Engineer: Which surface does this nanobody cover on its target, a cold-shock DNA-binding protein?

Target: MATGTVKWFNSTKGFGFIQPDNGGRDVFLHISAVERAGLAAPADGQKVSYEEQSGRDGRTSAEQLAYE

Starting nanobody: QVQLVESGGGLVQAGGSLRLSCAASGSLSGLVLMGWYRQAPGKQRELVAVILSNGGLWYADSVEGRSTISSDNAKNTVYLQLSSLKPEDTAVYYCNAFLEDLRRPGGYLDYWGQGTQVTVSS

Analyst: An aromatic face formed by target W8, F15, F17, F28 and H30, with positively charged K13, R25 and R36 also in contact. Numbering is sequential along each chain and follows no antibody scheme. All structures and outcomes here are computed, not measured. The starting design is our first reference.

Engineer: Is the variant with W to Q at position 58 and F to E at 98 predicted to bind better?

Analyst: No, predicted worse. Binder W58 lay against target F28 and H30, and binder F98 against target W8, K13 and F15. Polar replacements probably cover those rings poorly, but the variant cannot be placed reliably.

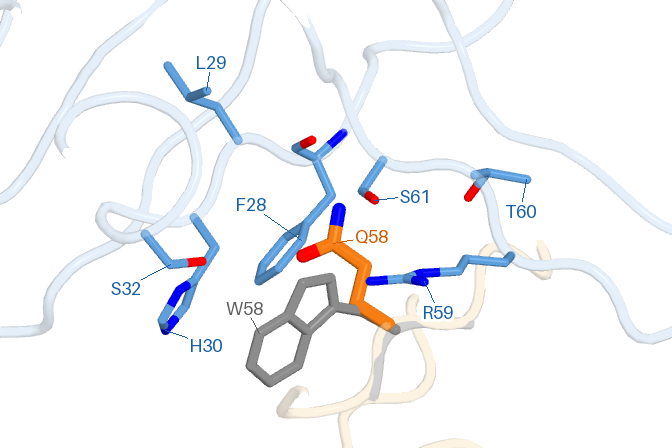
W to Q at position 58, overlaid on the reference pose near target F28 and H30, with the old side chain gray, the new orange and the target blue. Only one of the repeated predictions is pictured each time, with dashes for its possible hydrogen bonds; the discussion ignores those that don't recur across predictions.

Engineer: Would L to A at position 52, N to D at 54, W to F at 58 and F to R at 98 give me a better binder?

Analyst: No, a far worse one is predicted, with no dependable pose. Alanine may leave a gap where binder L52 met target F17 and F28, though any of these edits could contribute.

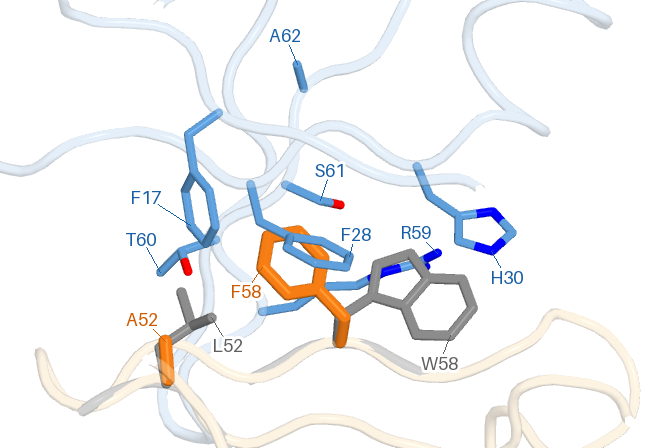
W to F at position 58 and L to A at 52, overlaid on the reference pose near target F17, F28 and H30.

Engineer: Should I anticipate weaker binding from L to I at position 33, N to Y at 54, F to Y at 98 and D to Q at 110?

Analyst: Yes, weaker binding is anticipated. Binder L33 touched target F15, and binder D110 made a salt bridge with target K13 that neutral glutamine cannot reproduce. With the new pose uncertain, the cause stays open.

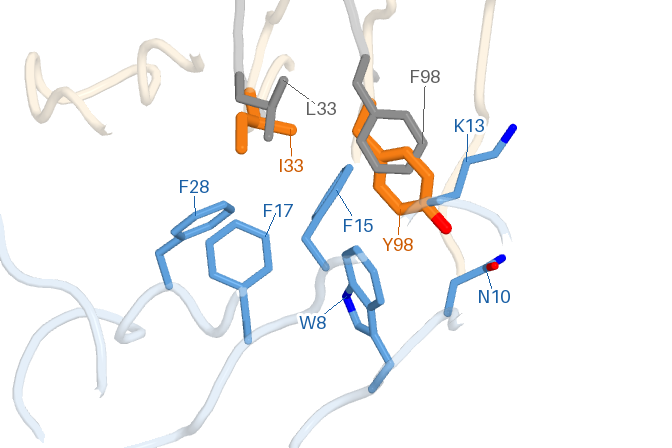
F to Y at position 98 and L to I at 33, near target W8, K13 and F15.

Engineer: Would L to I at position 52 be a gain or a loss?

Analyst: A predicted gain, and the new reference. Both side chains rest on target F17 and F28. Isoleucine branches nearer the backbone and may fit this design better, but the contacts show no difference.

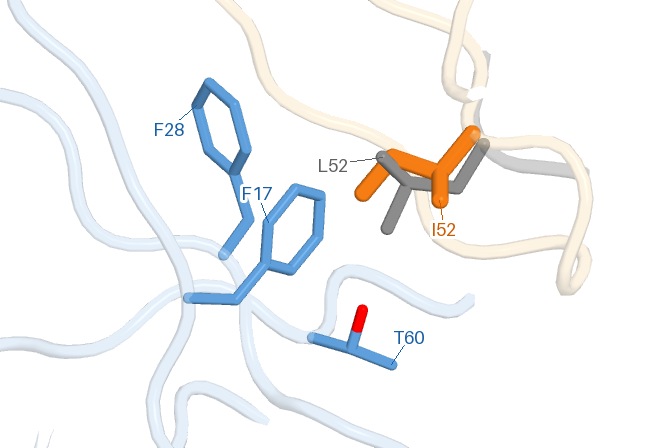
L to I at position 52, beside target F17 and F28.

Engineer: Better, worse or tie for L to W at position 33, N to D at 54 and Y to L at 108?

Analyst: Predicted far worse, with no settled pose. Binder N54 hydrogen-bonded to the backbone of target D26, while binder Y108 only grazed target W8. Tryptophan might crowd target F15 where leucine fitted, but that edit is not isolated.

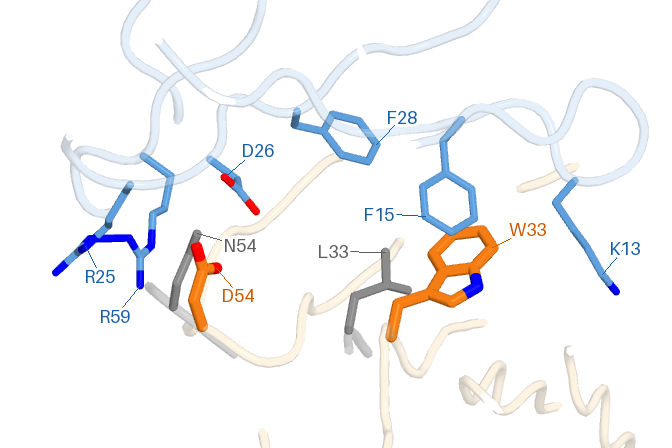
N to D at position 54 and L to W at 33, near target F15, R25 and D26.

Engineer: Do G to A at position 55, Y to R at 59 and F to I at 98 reduce the binder's hold?

Analyst: Yes, the predicted hold drops sharply. Binder G55 and Y59 made only glancing contact, whereas F98 pressed against target K13 and F15. Losing that ring is a suspect, though there is no reliable pose to check.

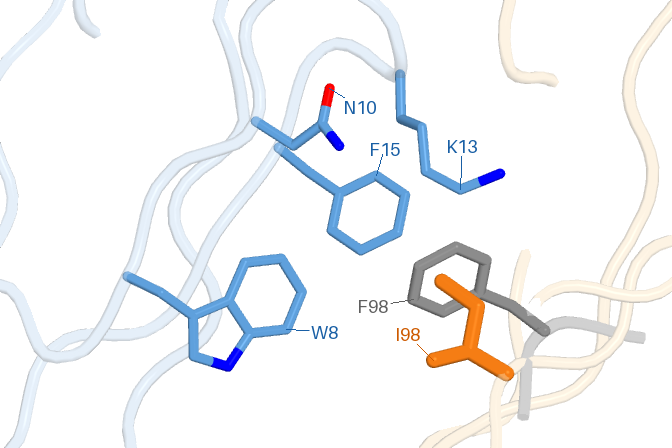
F to I at position 98, near target W8, K13 and F15.

Engineer: Is F to L at position 98 with Y to H at 108 predicted to be better?

Analyst: Yes, predicted better, and both carry forward. Binder L98 meets target W8 and F15, and binder H108 settles against the W8 ring that tyrosine only brushed. Binder L33 also reaches target F17, and binder L47 target F15. The smaller pair may allow a closer approach.

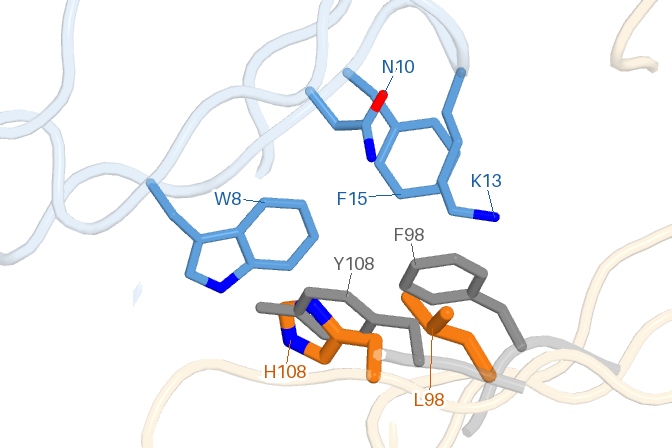
F to L at position 98 and Y to H at 108, beside target W8 and F15.

Engineer: Would ordering N to D at position 54, G to R at 56, W to F at 58 and L to F at 98 improve on that?

Analyst: Yes, a better binder is predicted, and it becomes the reference. Binder D54 forms a salt bridge with target R25. Where glycine hardly made contact, binder R56 lies along target R25 and T60, despite the neighboring like charge, and takes over the hydrogen bond to the target D26 backbone.

Binder F58 keeps target F28 and H30 and adds S61, while binder F98 and Y37 both gain target K13. The credit belongs to the combination.

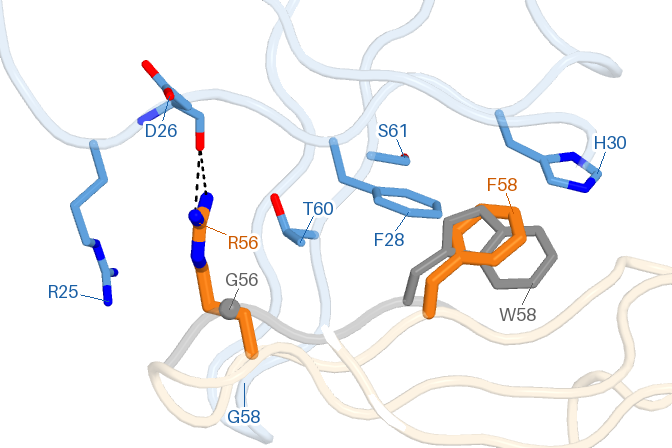
W to F at position 58 and G to R at 56, near target R25, D26, F28 and H30.

Engineer: Would you expect weaker binding from V to S at position 32, L to D at 57 and Y to R at 59?

Analyst: Yes, far weaker binding is expected, and the pose is unresolved. Binder V32 covered target F17, and binder L57 and Y59 leaned on target R59. The edits plausibly sacrifice nonpolar packing, and the new arginine may repel the target's.

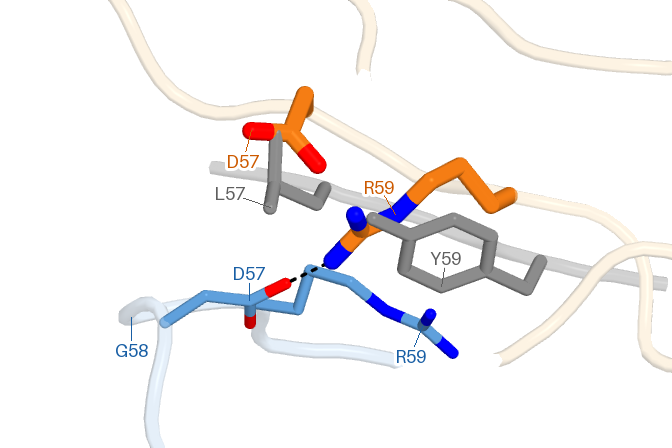
L to D at position 57 and Y to R at 59, near target D57, G58 and R59.

Engineer: Is F to W at position 98 a gain or a loss?

Analyst: A large predicted loss. Tryptophan still touches target W8, K13 and F15, but binder Y37 loses its packing against target K13, as does binder L57 against target R59. The larger ring seems to disturb the wider fit.

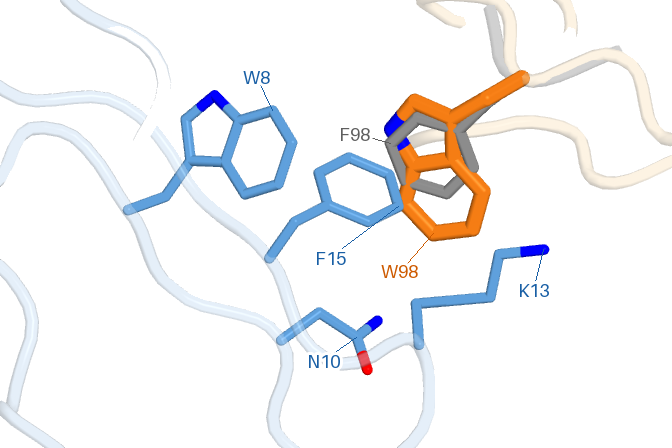
F to W at position 98, beside target W8, K13 and F15.

Engineer: How would you tag V to I at position 32, I to L at 52 and D to N at 101: better, worse or tie?

Analyst: Predicted better, making it the reference. Binder I32 still meets target F17, the restored binder L52 still meets target F17 and F28, and position 101 has no lasting contact either way. Isoleucine's extra carbon may fill space, but the contacts don't explain the gain.

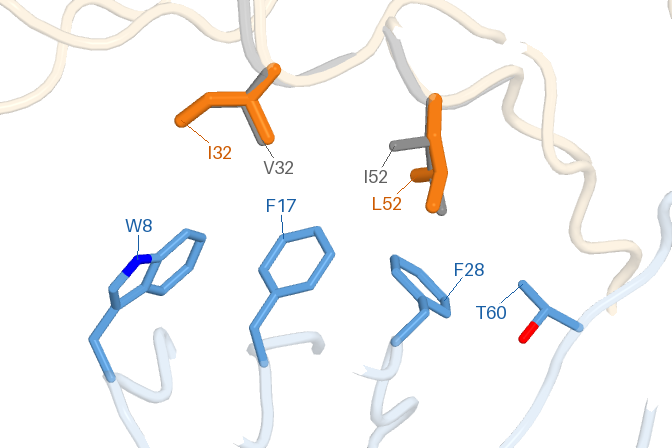
I to L at position 52 and V to I at 32, beside target F17 and F28.

Engineer: Do R to Q at position 56, L to I at 57 and H to N at 108 loosen the hold?

Analyst: Yes, the modelled hold is much reduced, and the pose shifts. Binder Q56 trades arginine's contacts for a hydrogen bond to target S61. Binder position 57 loses its backbone bonds to target G58 and T60, and binder N108 merely skims target W8. The salt bridge to target R25 also goes.

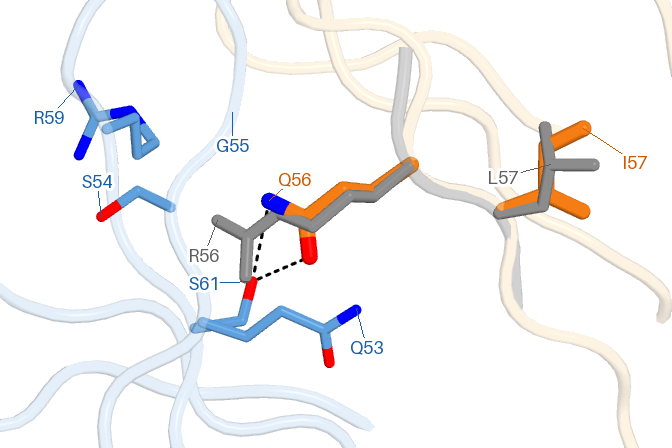
R to Q at position 56 and L to I at 57, with the old binder overlaid on the new pose near target R59 and S61.

Engineer: Is L to E at position 52 with L to R at 57 predicted to bind better?

Analyst: No, predicted far worse, without a trustworthy pose. Burying glutamate where leucine covered target F17 and F28 is probably costly. Arginine might also upset the backbone pairing with target G58 and T60.

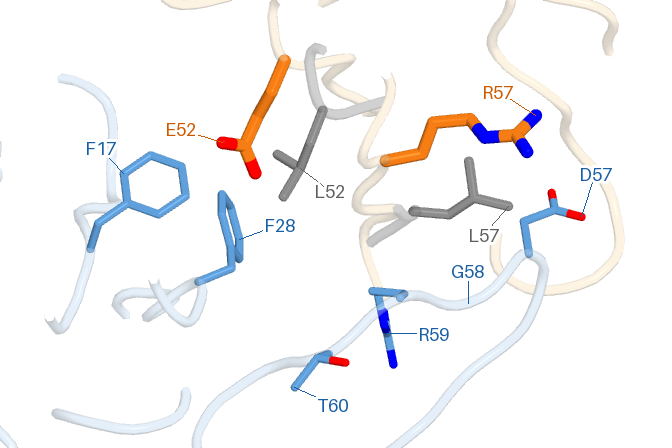
L to R at position 57 and L to E at 52, near target F17, F28 and R59.

Engineer: Would F to D at position 98 give me a better binder?

Analyst: No, a worse one by prediction. Aspartate gains a salt bridge with target K13 but gives up packing against target W8 and F15. The charge pair apparently cannot repay uncovering those rings.

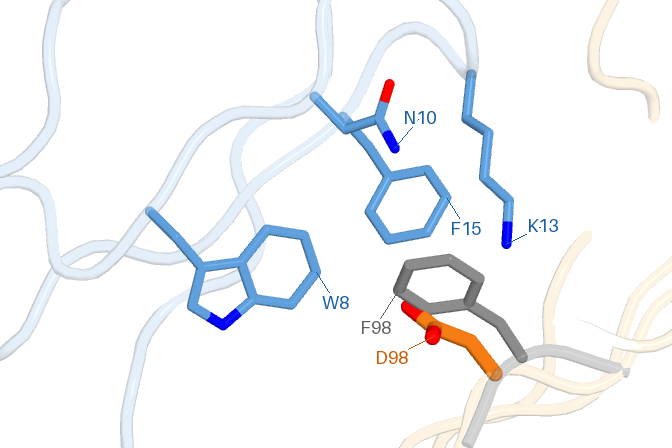
F to D at position 98, near target W8, K13 and F15.

Engineer: Should I anticipate weaker binding from R to Q at position 56 alone?

Analyst: Yes, far weaker binding is anticipated. Glutamine only brushes target R59 and T60, losing arginine's contacts with target R25 and D26. Binder V50 leaves target F28, and binder L57 loses its backbone bond to target T60. This suggests arginine steadies the surrounding CDR2 loop in this design.

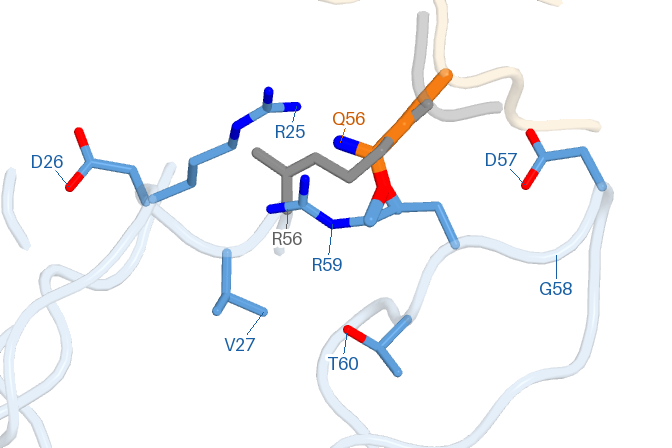
R to Q at position 56, near target R25, D26 and T60.

Engineer: Gain or loss for I to V at position 32, R to G at 56 and F to W at 58?

Analyst: A large predicted loss. Binder V32 keeps target F17, but binder G56 makes no stable contact, binder W58 misses target S61, and binder L47 leaves target H30. Losing arginine probably contributes, given the glutamine result.

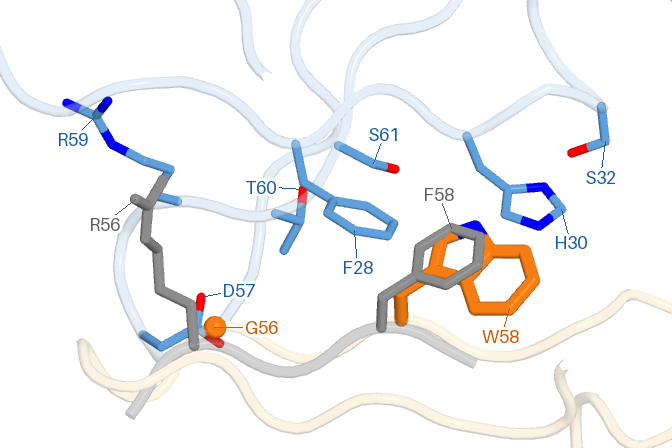
F to W at position 58 and R to G at 56, near target F28, H30 and S61.

Engineer: Which design is best overall?

Analyst: The current reference, predicted to bind far better than the start, with a confidently modelled interface. It carries V to I at position 32, N to D at 54, G to R at 56, W to F at 58, D to N at 101 and Y to H at 108.

Final nanobody: QVQLVESGGGLVQAGGSLRLSCAASGSLSGLILMGWYRQAPGKQRELVAVILSDGRLFYADSVEGRSTISSDNAKNTVYLQLSSLKPEDTAVYYCNAFLENLRRPGGHLDYWGQGTQVTVSS

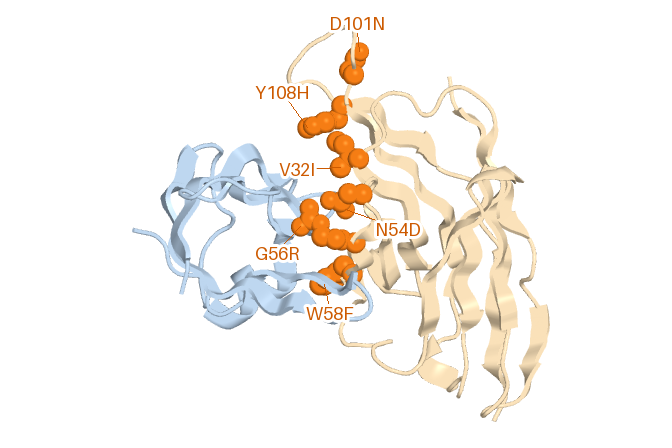
The final complex, with the target pale blue, the binder pale orange and side chains changed from the start as orange spheres.

Engineer: What does this target want from a binder?

Analyst: The predictions favor well-fitted cover for its rings: aliphatic binder residues at 32, 33, 50 and 52 over target F15, F17 and F28, binder F58 on target F28 and H30, and binder H108 on target W8. Binder position 98 suits phenylalanine, or leucine in one combination.

Around that core, they favor binder R56 reaching the target D26 backbone, binder L57 pairing backbones with target G58 and T60, and acidic binder residues 54, 61, 64 and 110 facing target R25, R36, R59 and K13, respectively. They disfavor tryptophan or aspartate at binder position 98 and glutamine at 56. Less certainly, since those edits came in groups, they disfavor small or charged replacements at binder positions 32, 52 and 57.